Researcher: The target is a phage protein from Veillonella, or possibly one domain of it: MKKIECNYFGQGQYIYFNISRLAQLEQAIGVKAMELITTVPGLTELLHAFSIGLAHEQRQTPNWYANRIDELLEEGVTFDELSTVVLKALIGSGLLGKKAYAMAFPDEAVESDNEEVKN

The starting minibinder is: SFANVSPEEFRALGVIVAAFALLMGITDEQVERLLRAYGRTNVKEIVEEGKKLAEEYREDARRQ

The predicted pose of the binder on its target:
Amino acid sequence: MKKIECNYFGQGQYIYFNISRLAQLEQAIGVKAMELITTVPGLTELLHAFSIGLAHEQRQTPNWYANRIDELLEEGVTFDELSTVVLKALIGSGLLGKKAYAMAFPDEAVESDNEEVKN
Amino acid sequence: SFANVSPEEFRALGVIVAAFALLMGITDEQVERLLRAYGRTNVKEIVEEGKKLAEEYREDARRQ
């Protein structure tokens, strides 16, 4: 899985999903992870996604994240920006396969393997 | 830098969303509405690319 930078809730944090976290998320929100990827997540889904995907950074409730998001919205962060971070983490889990992963993260290949070929 | 999404990355994420929505049976029109809600403007082109990606996934599944 790919860890996605997420500074909204603390500097230097990363959000990610492995299979265990995807299963926890599905149980918490009552829908399949695939369905979450293919629709606009509602507030409840987004809060659970942050609570689960950042569990290694802090053990906090969806409500704790709701209070932090209130502050972020006042600072000009948009719902789209927050949703995009979660979407990237879900794609980065590999659930959608290598083609989707490579399309979402093309610079990873350039940074790791192709630096010498760049010239 | 941090939390930034390039225009190309923003579009690629839209194509991925469209592809998997189509694989789940969501209609073209609903996918266009979804993409517009996420601030995309070239939704018909993104849906077209999403269809190509979805077909690639269908073909891979049949070969296995």

Modeller: All structures and binding outcomes here are computed predictions, not measurements.

Researcher: Would the L13Y+D60E mutant be a stronger or weaker candidate for binding?

Modeller: Weaker, by prediction. Binder L13 lies against target K88, and binder D60 forms a salt bridge with target K99. The mutant has no reliable placement, and neither substitution can be blamed individually.

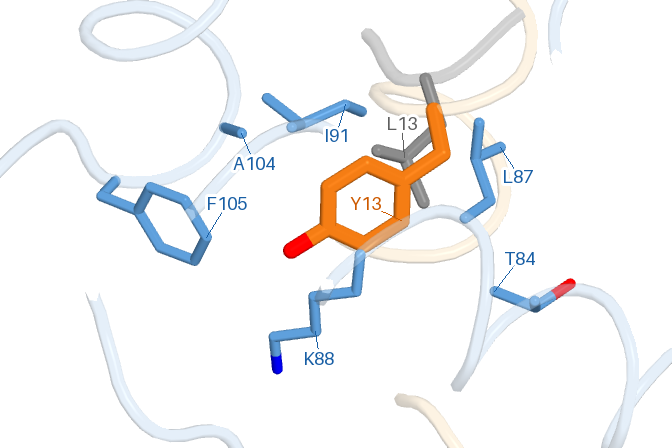
L13Y near target L87, K88 and I91, with the old side chain gray, the new one orange and target residues blue. Throughout, dashed lines are the polar contacts of just the one model drawn; a bond that most other predictions lack is treated as absent in the text.

Researcher: Is A21V better, worse or a tie?

Modeller: Predicted worse. The first-helix alanine rests against target T38, and with valine the binding mode becomes uncertain. A branched side chain may crowd that spot.

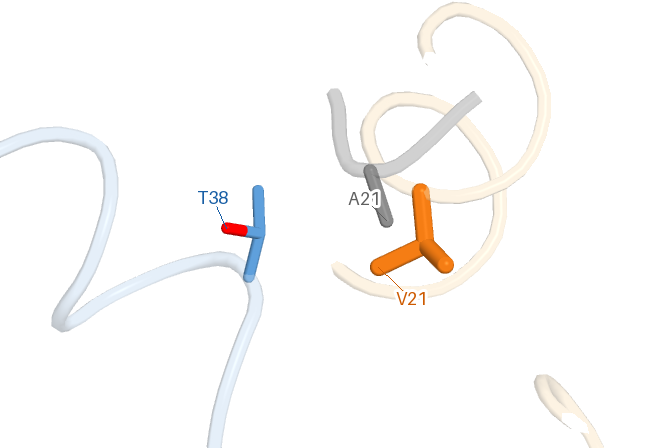
A21V beside target T38.

Researcher: Good or bad for binding: F20M?

Modeller: Good, in the model. Methionine keeps phenylalanine's contacts with target M34 and L96 and adds I37, although binder E56 loses its salt bridge to target K99. A flexible chain probably fits this hydrophobic patch better. This becomes the running best.

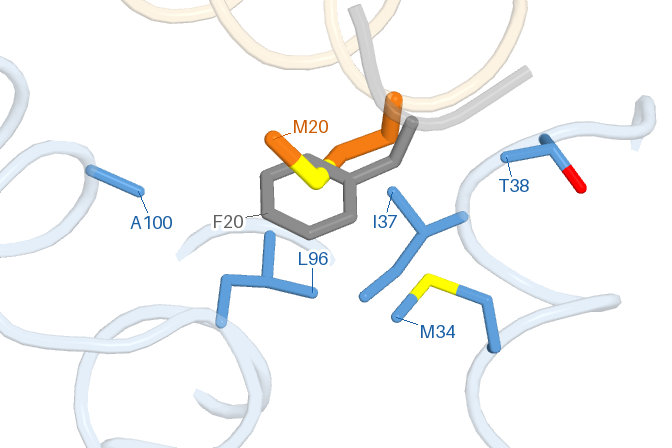
F20M among target M34, I37 and L96.

Researcher: If the binder carried Y57F, would binding strengthen?

Modeller: No, it is predicted to weaken sharply, leaving no dependable pose. This third-helix tyrosine lies against target K99 and hydrogen-bonds to the backbone of L96 and A100. Phenylalanine lacks only the hydroxyl, suggesting those bonds anchor the helix.

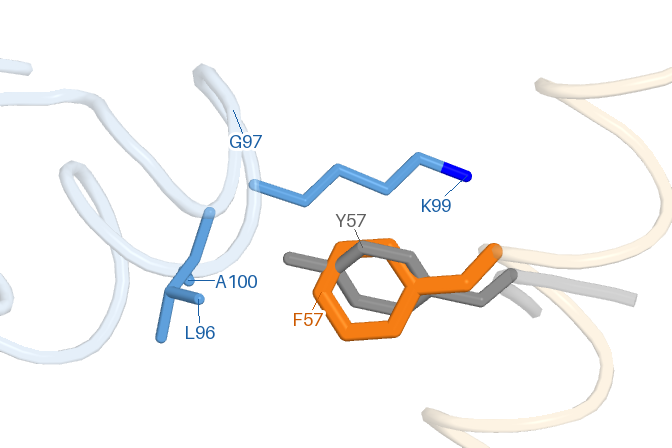
Y57F near target L96, K99 and A100.

Researcher: Stronger or weaker with A37E+E56V?

Modeller: Predicted much weaker. Binder A37 grazes target V40 and D80, while binder E56 leans on target K99. The mutant's position is unresolved. Adding an acid near D80 or removing one near K99 could each hurt.

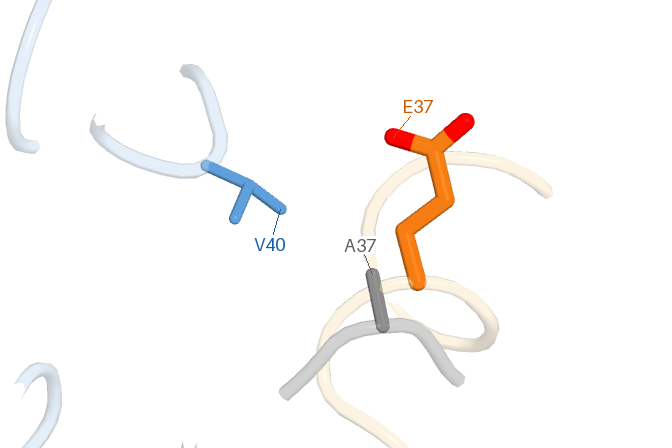
A37E beside target V40.

Researcher: Better, worse or tie for Y38R?

Modeller: Far better, by prediction, and the new running best. Both side chains at this second-helix position hydrogen-bond to the backbone of target L36 and T39 and contact P41, so those contacts don't explain it. Elsewhere, binder F2 and F10 gain target L72 and T84 respectively, while binder A12 leaves target M103.

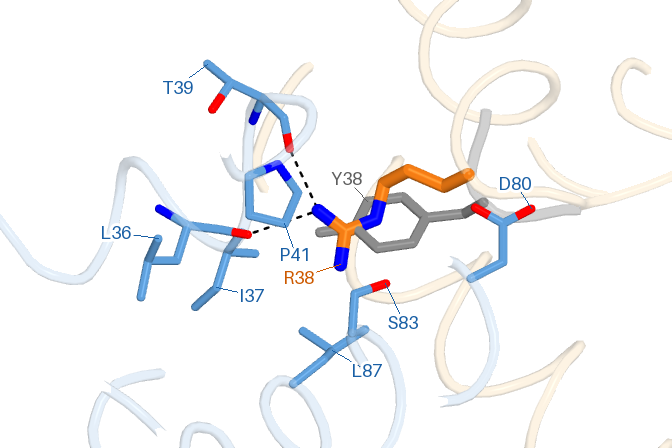
Y38R near target L36, T39, P41 and D80.

Researcher: Is A3R+D60E good or bad?

Modeller: Predicted good, and both carry forward. Binder loop residue 3 trades contact with target E5, C6 and N7 for a light touch on E75, G76, V77 and E81, an acidic area that may suit arginine. Binder E60 retains the salt bridge to target K99. Neither substitution earns the credit alone.

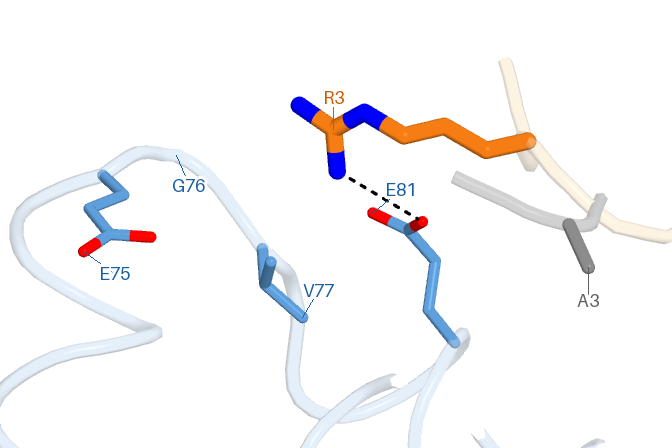
A3R near target E75, G76, V77 and E81, with the old binder overlaid on the new pose.

Researcher: Would R3N+V17F strengthen binding?

Modeller: No, the model has it weakening greatly. Asparagine leaves the acidic area and only brushes target Y8. In the binder's first helix, V17 contacts target L87, whereas phenylalanine meets T38 instead. Lost charge or added bulk could be responsible.

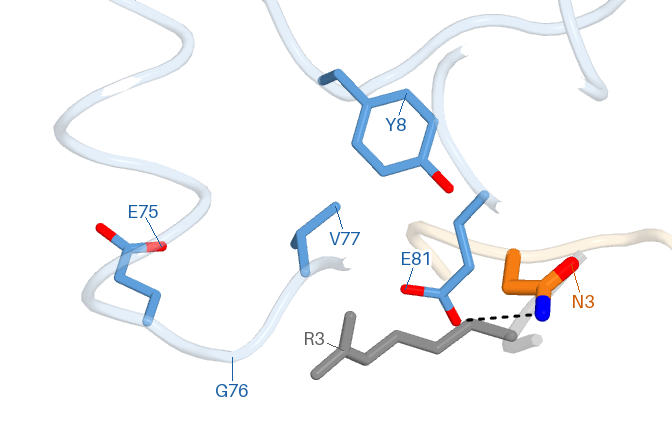
R3N with target Y8, E75 and E81.

Researcher: Is M20Y a stronger or weaker candidate?

Modeller: Much weaker, the prediction says. Tyrosine keeps target M34 and L96 but loses I37. It gains a hydrogen bond to L96's backbone while binder Y57 loses its own, so the tyrosines may compete.

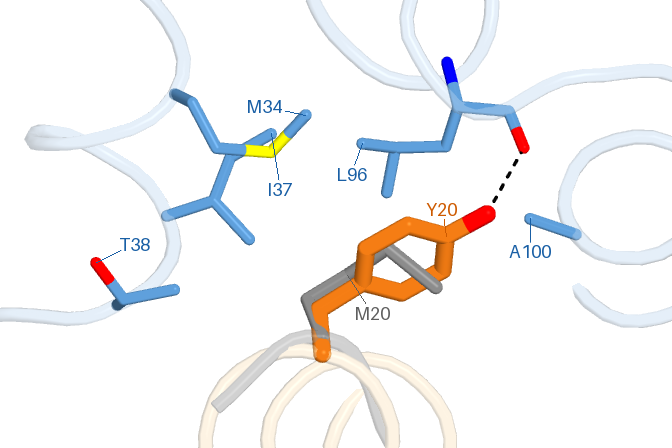
M20Y among target M34, I37 and L96.

Researcher: How would you tag the reversion M20F: better, worse or tie?

Modeller: Far worse, as modelled. Phenylalanine again contacts target M34 and L96 but misses I37. Both aromatics fall short there, supporting the idea that methionine's flexibility matters.

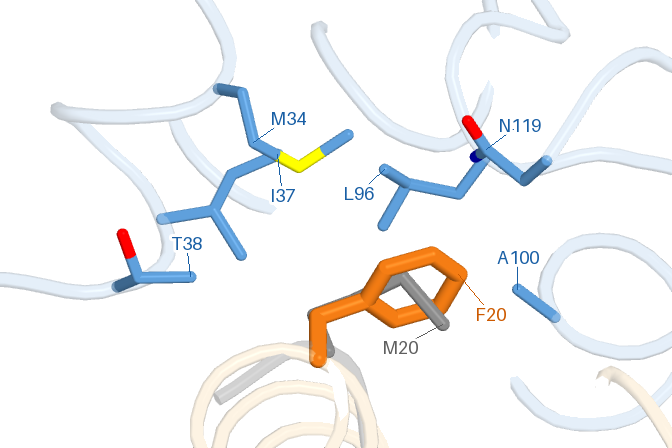
M20F among target M34, I37 and L96.

Researcher: Good or bad: G39R?

Modeller: Predicted very bad. This loop glycine skims target D80, yet arginine finds no lasting partner. Binder M20 also loses target I37, and binder R38 loses target P41. The loop may need glycine's backbone freedom.

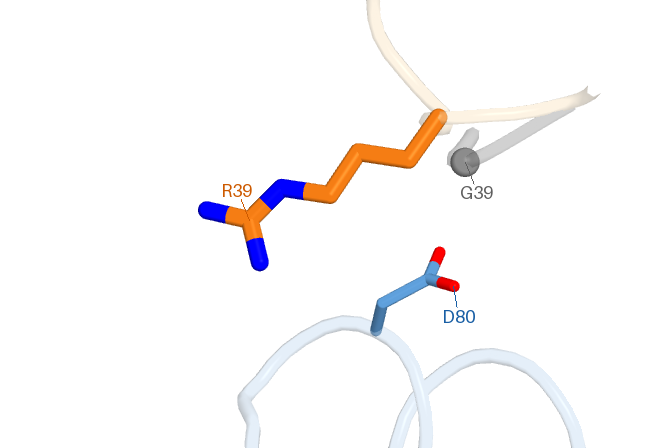
G39R near target D80.

Researcher: With V17A, would binding get stronger?

Modeller: No, it is expected to fall steeply, with no trustworthy pose. Valine sits against target L87, and alanine probably leaves a gap in that hydrophobic contact.

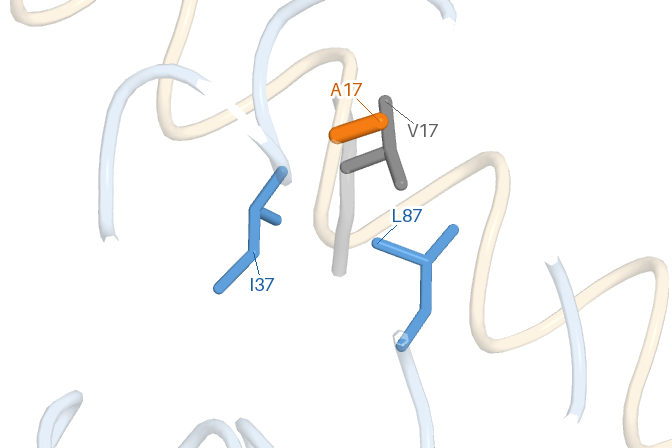
V17A near target I37 and L87.

Researcher: Would E56D be stronger or weaker?

Modeller: Neither; it is predicted equivalent. Both acids rest against target K99, so the shorter chain seems tolerated. The running best keeps glutamate.

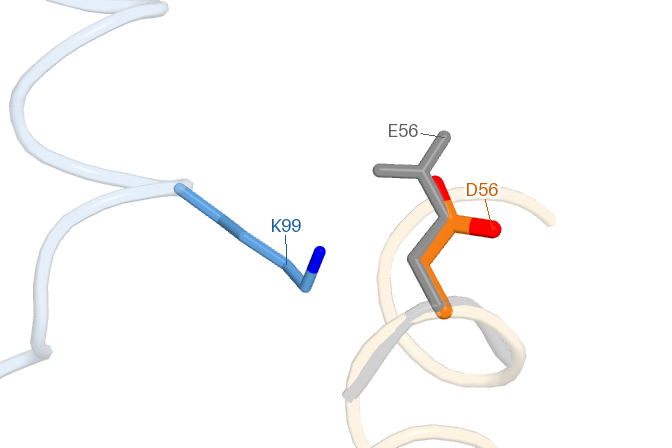
E56D beside target K99.

Researcher: Is R38Q+L53S better, worse or tied?

Modeller: Predicted far worse. Glutamine loses arginine's backbone bonds to target L36 and T39 and its P41 contact, touching that area only lightly. On the binder's third helix, serine scarcely reaches target M103, which leucine presses against. Either loss could matter.

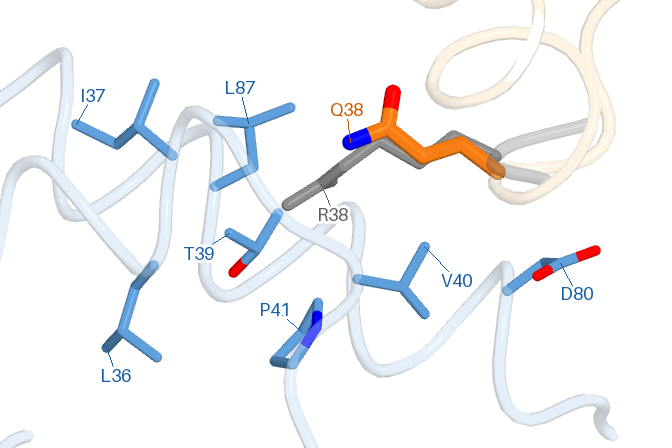
R38Q near target L36, T39, P41 and D80.

Researcher: Is I26S good or bad for binding?

Modeller: Neither, by prediction. This loop isoleucine only grazes target T38 and serine makes no persistent contact, so there seems little to lose. Isoleucine stays.

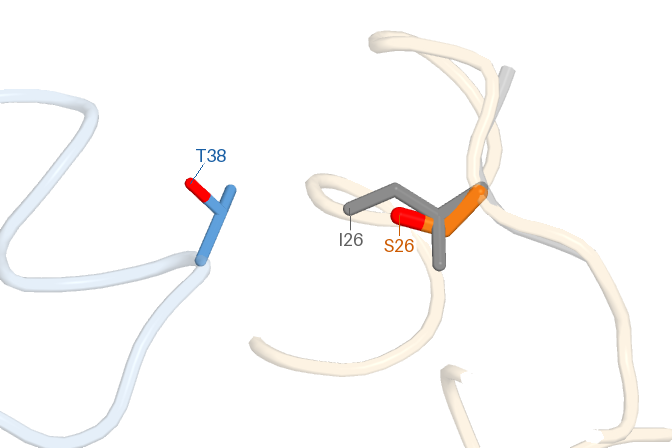
I26S near target T38.

Researcher: Would the binder hold more strongly with I16L?

Modeller: No, predicted binding is far weaker and the pose uncertain. This first-helix isoleucine nestles among target I91, A100, M103 and A104. Leucine is the same size but branches differently, so shape probably matters here.

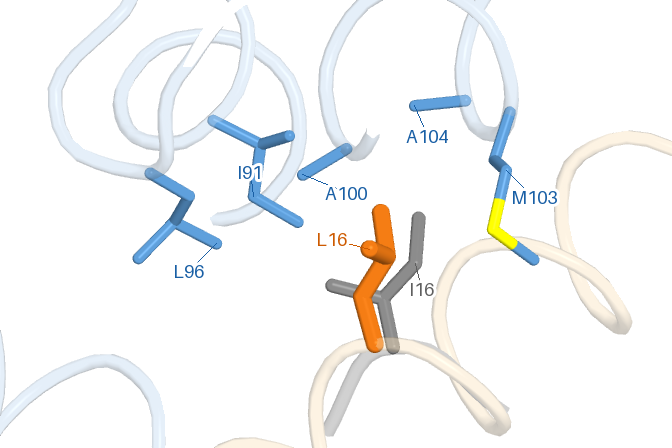
I16L among target I91, A100, M103 and A104.

Researcher: Stronger or weaker with R38F?

Modeller: Much weaker, in the model. Phenylalanine contacts target T39 and P41 but cannot donate arginine's hydrogen bonds to the backbone of L36 and T39. Hydrophobic contact alone seems insufficient.

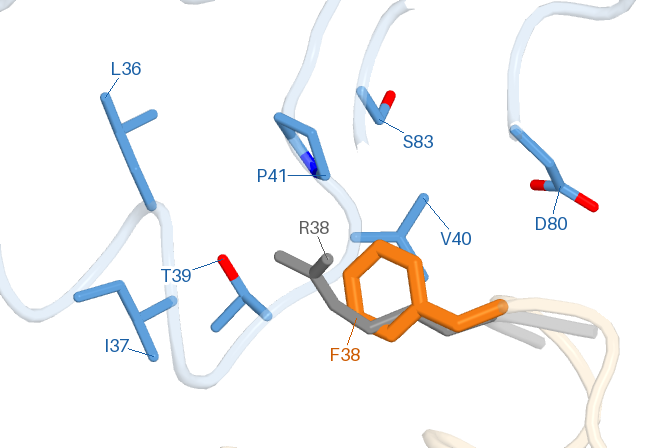
R38F near target L36, T39 and P41.

Researcher: Better, worse or tie for R38Y?

Modeller: Predicted far worse. Tyrosine keeps target P41 and the T39 backbone bond but loses the L36 bond. It trailed arginine earlier even with both bonds, so positive charge near target D80 may contribute, though no salt bridge appears.

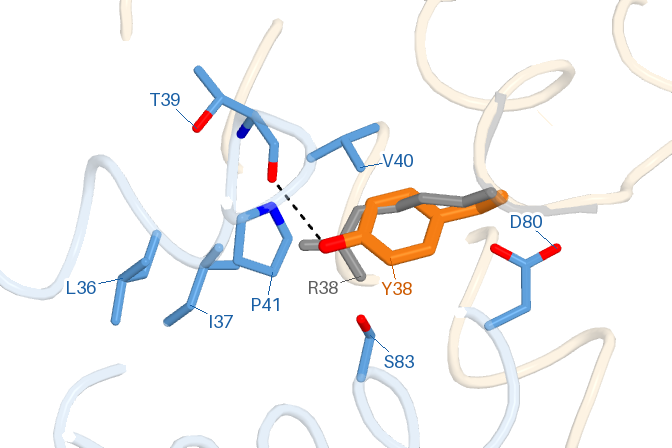
R38Y near target L36, T39, P41 and D80.

Researcher: Which design is best overall?

Modeller: The one carrying A3R+F20M+Y38R+D60E, predicted to bind far better than the start, with a confidently modelled interface: SFRNVSPEEFRALGVIVAAMALLMGITDEQVERLLRARGRTNVKEIVEEGKKLAEEYREEARRQ

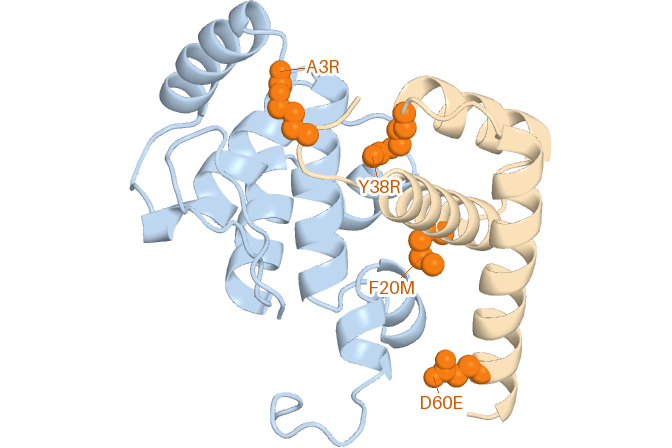
The final complex, target pale blue and binder pale orange, with side chains changed from the start as orange spheres.

Researcher: What does this target want from a binder?

Modeller: The predictions favor a closely fitted hydrophobic first helix: isoleucine at 16 against target I91, A100, M103 and A104, valine at 17 against L87, a small alanine at 21, and flexible methionine at 20 reaching M34, I37 and L96.

They also favor hydrogen bonds to the target's backbone, from arginine at binder position 38 and tyrosine at 57. Binder acids complement the target's lysines, with E9 at K88 and E56 and E60 at K99. Arginine at 3 and glutamate at 60 are supported only as a pair, while positions 26 and 56 tolerate serine and aspartate respectively.

The models argue against aromatics at 20 or 38, leucine at 16, alanine at 17, valine at 21, arginine in place of glycine at 39, and removing the hydroxyl at 57.